# Mutating a Minibinder Against an OB Domain: A Worked Example

The target is an OB domain-containing protein from unclassified Nitrospira. OB folds are small β-barrels, many of which bind nucleic acids. The binder is a minibinder of 86 residues. Structures and binding effects alike were computed, not measured; they are plausible, but remain predictions.

Target sequence: MADLMAHPEVYDHKAVVVIGSVKDVQTIIDQKGEPTFKFLLADSVGTLKVTSRIPVQNGDQIIVEGTFTRRRQGGRLTVYNEVTAVTIRPLNQFNSDLIG

Starting binder sequence: ESLREILDRNFKSEEAKRAFARVFRNLARAYAASPVLAGRHSPDSIRRQLSRIRGNFNTQQGDHRLKAPVSDALIAEFFRELRRAQ

Here is the predicted structure of the unmutated complex.
């Protein structure tokens, strides 16, 4: 996460892998009835907004693979940097699979 | 008690019942497929989620919002959908 936050222009529209803890989960239902989950992914460096079709719970420790997008262009309005998740895996299950 | 009977108690509009049933199934399917949640679904967290979704539907449809809590029957039906999707 630190390199991504230091050099966001390098990663714009690129696939990234980020690790952290889930905070502030919100569920958004679109007009077609499809749920989308928005949350903050936090580590010791900072937080990153994630949009996902995959549900998560506050406090989960996860690995997110997805596309990084700098939302704000043009200079007048600053929005935020965001990852659109493609896959999400639990960090403890990932570590357990490597050890076991 | 079937999901249809539960929806009849919660919504007056057939359109609202169909829309909520679609969301209900889509949500259960998403929960079942999530590698992160892995069976960690508490009744209270599901109650809060379903209550939020029901409120959004009632507001969007212009119906008066139901003030009563989401019933245990609806939560039980969600767990049945969750098992069916797994």
């Amino acid at each position: 996460m630190a390199d991504l936050m230091a050099h966001p222009e390098v990663y714009d529209h690129k696939a990234v892998v980020v690790i952290g803890s889930v905070k502030d989960v919100q569920t958004i239902i679109d007009q077609k009835g499809e749920p989308t989950f928005k949350f903050l992914l936090a580590d010791s460096v900072g937080t990153l907004k994630v949009t996902s079709r995959i549900p998560v719970q506050n406090g989960d420790q996860i690995i997110v693979e997805g596309t990084f997008t700098r939302r704000r262009q043009g200079g007048r309005l600053t929005v935020y940097n965001e990852v659109t998740a493609v896959t999400i895996r639990p960090l403890n299950q990932f570590n357990s699979d490597l050890i076991g | 008690e079937s999901l249809r009977e539960i929806l009849d108690r919660n919504f007056k509009s057939e359109e609202a019942k169909r829309a909520f049933a679609r969301v209900f199934r889509n949500l259960a399917r998403a929960y079942a497929a999530s590698p992160v949640l892995a069976g960690r679904h508490s009744p209270d967290s599901i109650r809060r989620q379903l209550s939020r979704i029901r409120g959004n539907f009632n507001t969007q449809q212009g119906d008066h919002r139901l003030k009563a809590p989401v019933s245990d029957a609806l939560i039980a039906e969600f767990f049945r959908e969750l098992r069916r999707a797994q």

## The site and the starting interface

The site on the target combines strands and loops. Its greasy surface includes I29, P35, F37, P55, V56, I62 and I88. Among these lie charged residues such as K32, E34, D60 and R89, and the polar Q57.

The starting binder met this surface with helix 2, the loop after it, and helix 3. In helix 2, V23 packed against target I29 and G33, L27 against P35 and F37, A30 against P55, and Y31 against F37 and P55, while the side chain of N26 hydrogen-bonded to the backbone of G33. In the loop, S34 hydrogen-bonded to the backbone of P55, V36 and L37 filled greasy ground around V56, and R40 formed a salt bridge with D60. In helix 3, Q49 hydrogen-bonded to T27 and I53 packed on I29.

Each mutant below is compared with the baseline, the best design up to that point.

## P35Y

This mutation replaced a loop proline that made only light contact with target I54, I88 and P90. The mutant ranked worse, and the baseline stayed as it was. The model could not place the tyrosine reliably against the target. One likely reason is size: tyrosine is much bulkier than proline.

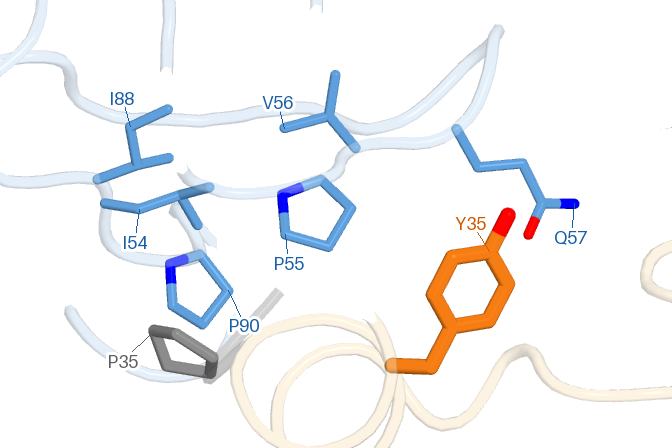
P35Y beside target residues I54, P55, V56, Q57, I88 and P90, with the old side chain in gray, the new one in orange and the target in blue. Each close-up shows one of several predicted models, with close polar atoms joined by dashes; the text counts only contacts that most of the models share.

## L27F and S34L

Two mutations were made together. L27, in helix 2, packed on target P35 and F37; S34, in the loop, packed on P55 and hydrogen-bonded to its backbone. Predicted affinity was lower for the double mutant, so neither change was kept. No trustworthy placement emerged for either new side chain. Leucine cannot replace serine's side-chain hydrogen bond, which may have contributed, but the pair does not show which mutation did the harm.

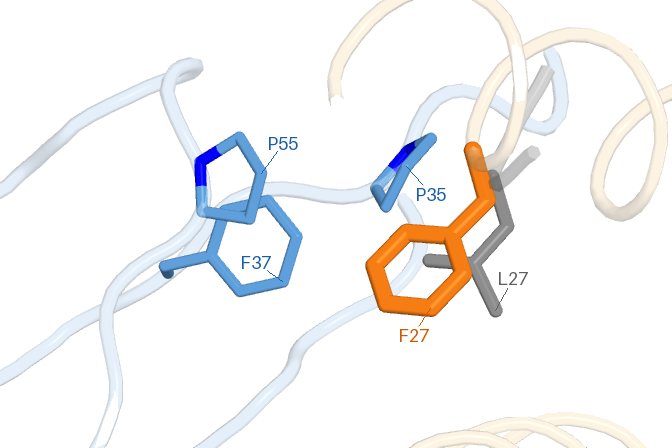
L27F, with target residues P35, F37 and P55.

## Q61L

Q61 sat in the loop after helix 3 and had no lasting contact with the target. Exchanging it for leucine made computed binding go up, and Q61L was carried forward into the baseline. L61 itself still had no steady contact. The one gain was elsewhere, where binder A30 now packed on target F37. These contacts do not explain the improvement.

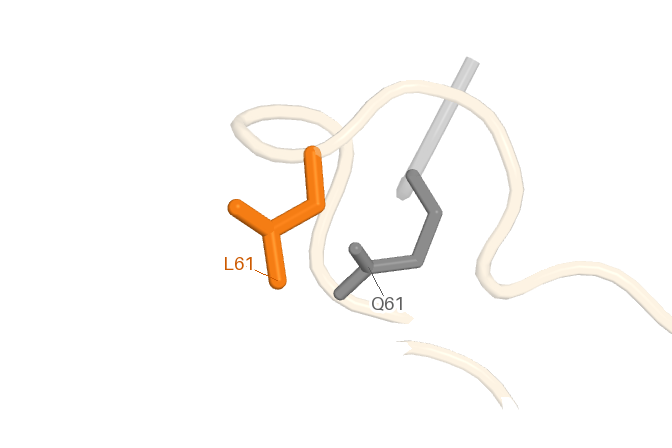
Q61L, where no target residue is close enough to be drawn.

## K12S and R52N

K12 made no steady contact with the target, and R52, in helix 3, only brushed V25. With both mutated, the mutant ranked about level with the baseline, which was left unchanged. S12 remained clear of the target, while N52 lightly touched V25 and T27. With so little contact before or after, a small effect is unsurprising.

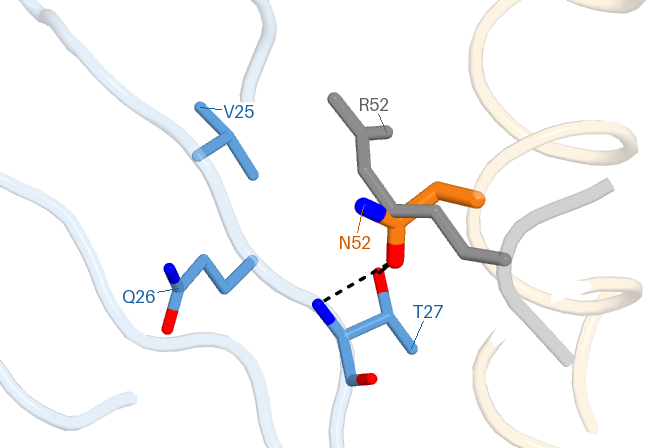
R52N, with target residues V25, Q26 and T27.

## N26Y and Y31L

Both positions lie in helix 2. The side chain of N26 hydrogen-bonded to target E34 and to the backbone of G33; Y31 packed on F37 and P55. The double mutant was expected to reduce affinity greatly, and the baseline stood. Neither new residue could be placed with confidence. Tyrosine is far larger than asparagine and lacks its amide, so the polar contacts at position 26 were probably hard to keep. The share owed to Y31L is unknown.

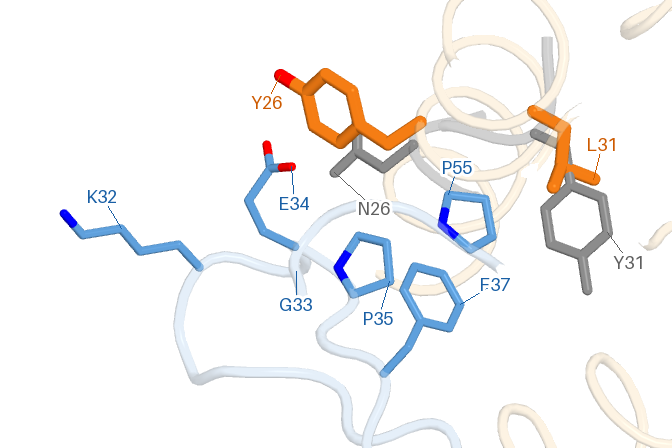
N26Y and Y31L, with target residues K32, G33, E34, P35, F37 and P55.

## I53T

I53, in helix 3, packed on target I29. Its replacement by threonine weakened the modelled interaction, and the mutation was not kept. The computed pose was no longer dependable. Threonine is smaller and more polar than isoleucine, so it probably offered I29 a poorer greasy partner.

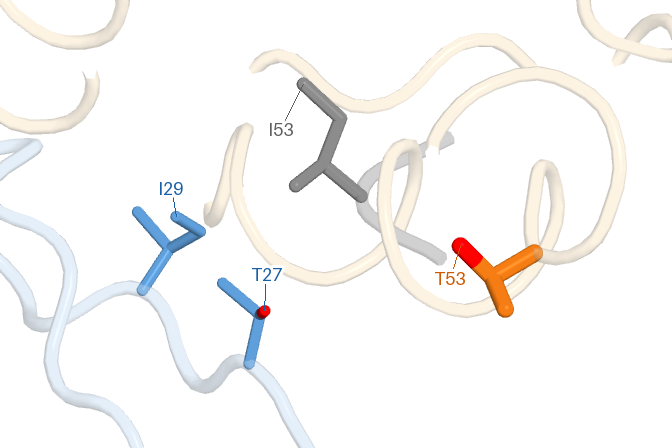
I53T, with target residues T27 and I29.

## Q49F and Q60K

Q49, in helix 3, hydrogen-bonded to target T27. Q60, in the following loop, had no steady contact. The double mutant ranked better, and both mutations joined Q61L in the baseline.

F49 packed on target F37 and P55, taking over the two residues that Y31 had been covering, while K60 packed on I29. Binder R48 gained a hydrogen bond to Q57, and R52 now packed on V25 and hydrogen-bonded to the backbone of V56. An aromatic ring suits a greasy pair like F37 and P55, which may account for part of the gain, though the two mutations were not separated.

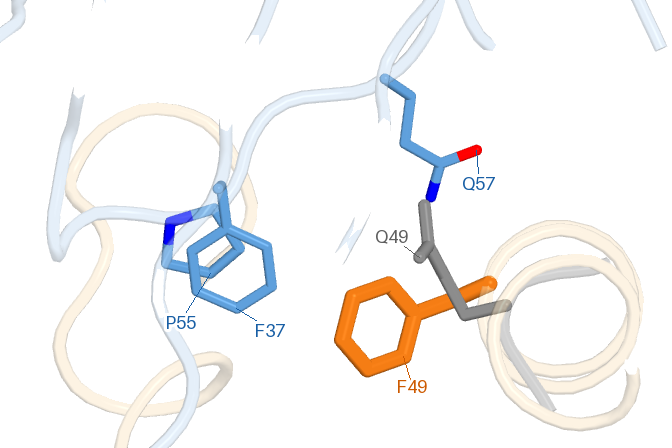
Q49F, with target residues F37, P55 and Q57.

## R22Q, S45N and F49A

R22 lightly touched target K32 and G33. S45 hydrogen-bonded to Q57 through both its backbone and its side chain, and F49 packed on F37 and P55. Changing all three lowered predicted affinity, and the baseline was retained.

Q22 still grazed K32, and N45 kept a side-chain hydrogen bond to Q57 but lost the backbone one. A49 reached nothing steadily, and Y31 returned to F37 and P55. The loss of the large ring at position 49 is a plausible cause, but the other two mutations cannot be ruled out.

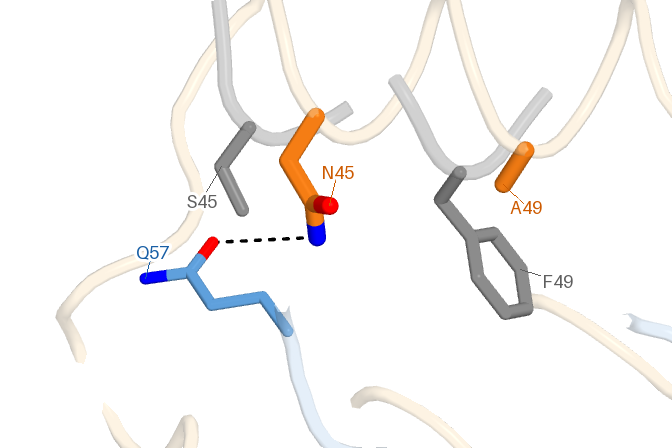
S45N and F49A, with target residue Q57.

## R22A, R48M and N56H

R22 again made only light contact with K32 and G33. R48 packed on target Q57, and its side chain hydrogen-bonded to Q57 and to the backbone of N58. N56 just reached T27. This triple mutant ranked worse and was set aside.

A22 had no steady contact, M48 only grazed Q57, and H56 packed on I29. The side-chain hydrogen bond from S45 to Q57 also disappeared. Methionine has neither arginine's charge nor its hydrogen-bonding groups, a likely part of the loss, although three changes were made at once.

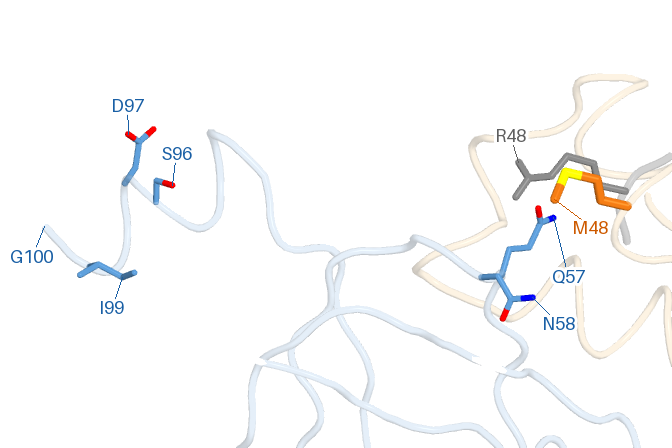
R48M, with target residues Q57, N58, S96, D97, I99 and G100.

## V23Y and R52W

V23 packed on target I29 and G33, while R52 packed on V25 and hydrogen-bonded to the backbone of V56. With both replaced by large aromatics, computed binding went down, and the baseline did not change.

The binder took up a different pose. Y23 packed on target A15, V17 and E65, with a hydrogen bond to E65, and W52 packed on I63, R89 and F94. The new side chains were probably too bulky for the old arrangement. New contacts, even numerous ones, did not make up for its loss in the prediction.

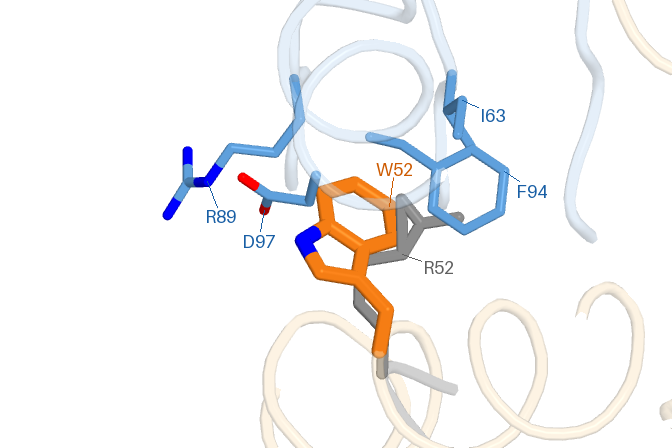
R52W, with target residues I63, R89, F94 and D97.

## V36Y and S45K

V36, in the loop, packed on target V56, D60 and I62. S45 held Q57 with its backbone and side-chain hydrogen bonds. The modelled interaction became far weaker in this double mutant, and neither mutation was adopted. Neither new side chain had a reliable position. Tyrosine's size at position 36 is one possible reason, but this pair alone cannot separate it from the effect of S45K.

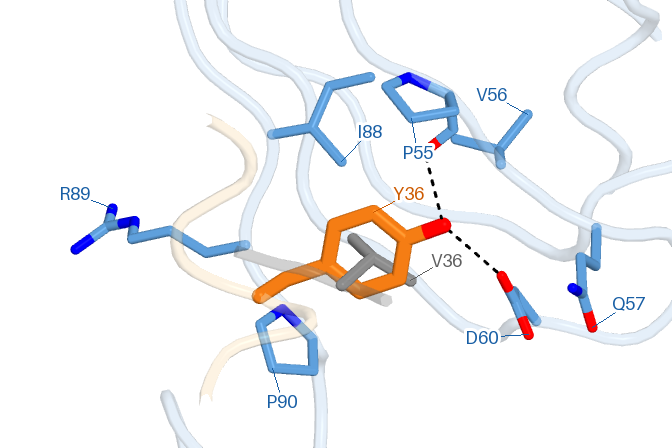
V36Y, with target residues P55, V56, Q57, D60, I88, R89 and P90.

## V23I

Here V23, the helix 2 residue against I29 and G33, was changed by itself to the slightly larger isoleucine. The mutant ranked far worse, leaving the baseline in place.

I23 still packed on I29 but no longer on G33. Elsewhere, V36 gained packing on R89, while the R40 salt bridge with D60 and the hydrogen bonds to Q57 from the side chains of S45 and R48 were lost. The added bulk may have disturbed a close fit beside the small glycine.

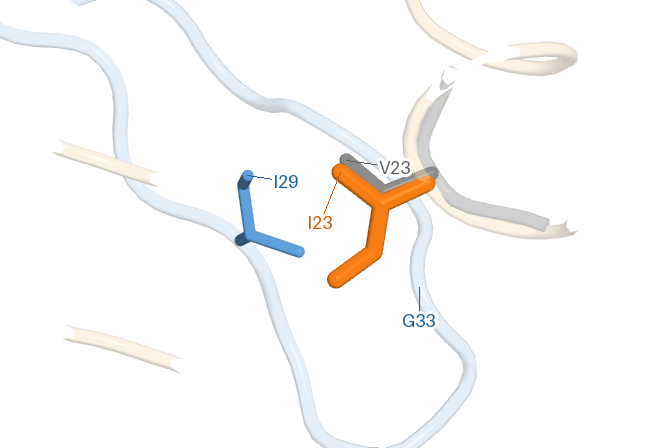
V23I, with target residues I29 and G33.

## A76D

A76, in helix 4, had no steady contact with the target. Making it aspartate left predicted affinity essentially unchanged, and the mutation was not carried forward. D76 also stayed clear of the target. The R48 hydrogen bond to Q57 was lost, yet with no visible penalty in the ranking.

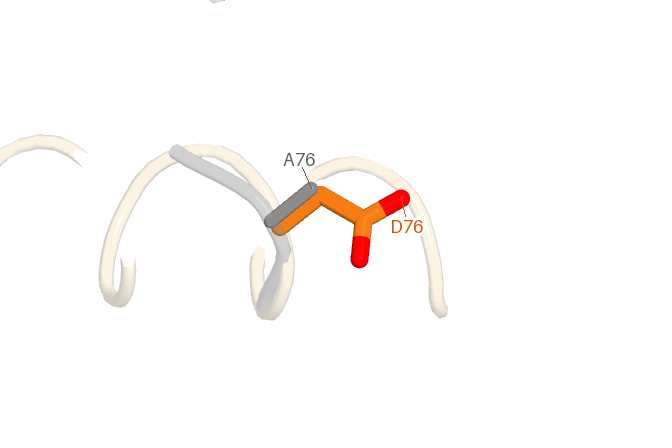
A76D, where no target residue is close enough to be drawn.

## L37R

L37, in the loop, packed on target P55, V56 and Q57. The arginine mutant was expected to reduce affinity, so leucine remained in the baseline.

R37 packed on Q57, hydrogen-bonded to it and formed a salt bridge with D60. Even so, contact with P55 and V56 was gone, as were A30's packing on F37, V36's on V56 and the S45 side-chain hydrogen bond to Q57. A charged side chain is a poor match for greasy neighbors, which may be why the new polar contacts did not compensate.

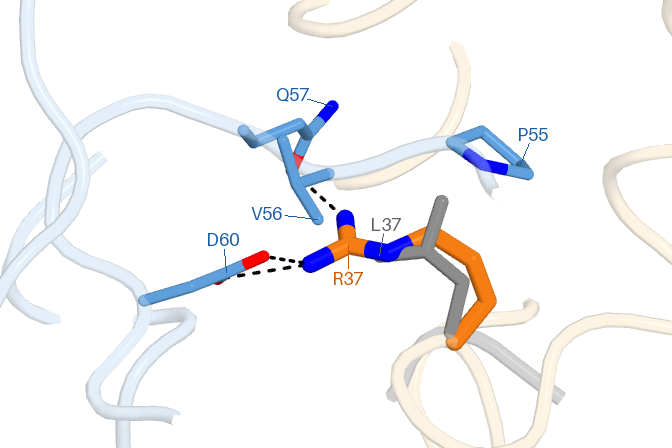
L37R, with target residues P55, V56, Q57 and D60.

## V36Y

This mutation was now made alone, at the valine that packed on V56, D60 and I62. Predicted affinity was much lower, and the baseline kept its valine. Once more the model gave no dependable placement for Y36. Since S45 was untouched, V36Y was enough by itself to cause a large predicted loss, probably because the ring is too big for the space valine fills.

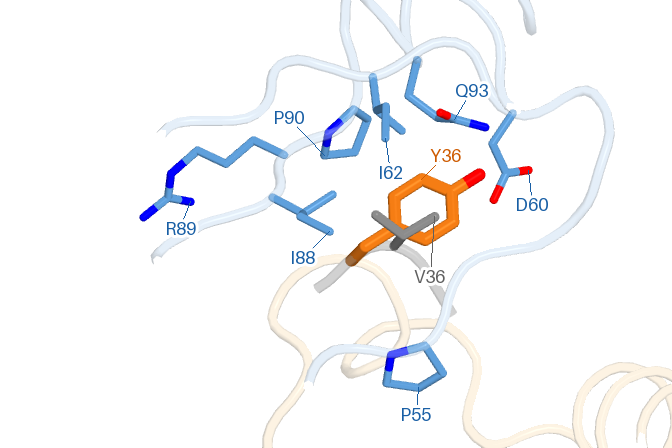
V36Y as a single mutation, with target residues P55, D60, I62, I88, R89, P90 and Q93.

## R52N, R54F and N58E

R52 packed on target V25 and hydrogen-bonded to the backbone of V56. R54, also in helix 3, and N58, in the loop beyond, had no steady contact. The triple mutant ranked far better, and all three mutations entered the baseline.

The side chain of N52 hydrogen-bonded to the backbone of V25, while F54 and E58 still made no steady contact. R22 now packed on K32, and L61 on I29 and Q31. These modest gains do not fully explain so large an effect, and credit cannot be divided among the three.

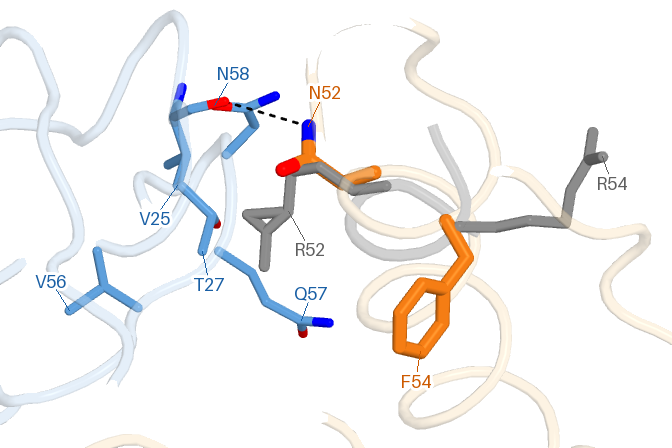
R52N and R54F, with target residues V25, T27, V56, Q57 and N58.

## The final design

The last baseline is the overall best, and it ranked far better than the starting binder. It carries Q49F, R52N, R54F, N58E, Q60K and Q61L.

Final binder sequence: ESLREILDRNFKSEEAKRAFARVFRNLARAYAASPVLAGRHSPDSIRRFLSNIFGNFETKLGDHRLKAPVSDALIAEFFRELRRAQ

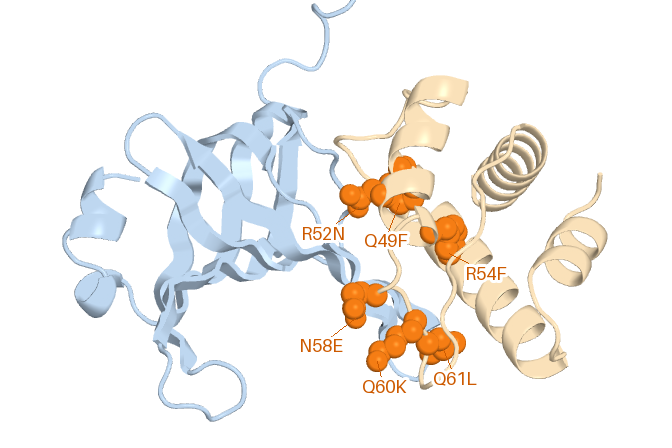
The whole final complex, with the target in pale blue, the binder in pale orange and the side chains that differ from the start as orange spheres.

## What this target wants from a binder

The predictions favor a compact, greasy core with a few well-placed polar contacts around it. The clearest evidence comes from single mutations. Position 36 calls for a small greasy side chain such as valine against V56, D60, I62 and I88, and tyrosine should be avoided there. Position 23 favors valine beside I29 and G33; even isoleucine was predicted to cost a great deal. Position 37 favors leucine over arginine, position 53 isoleucine over threonine, and position 35 proline over tyrosine. Leucine at 61 was favored over glutamine, and in the final model it packs on I29, Q31 and G33.

Other lessons are less certain because mutations came together. Phenylalanine at 49 appears to suit F37 and P55. Asparagine at 26, leucine at 27 and serine at 34 are best kept, as are serine at 45 and arginine at 48 near Q57. Asparagine at 52 is acceptable, but its share in the final gain is unknown.

Two broader cautions follow. Extra contacts did not guarantee a better ranking, as L37R showed, and bulky residues should not be forced into places that small ones already fill.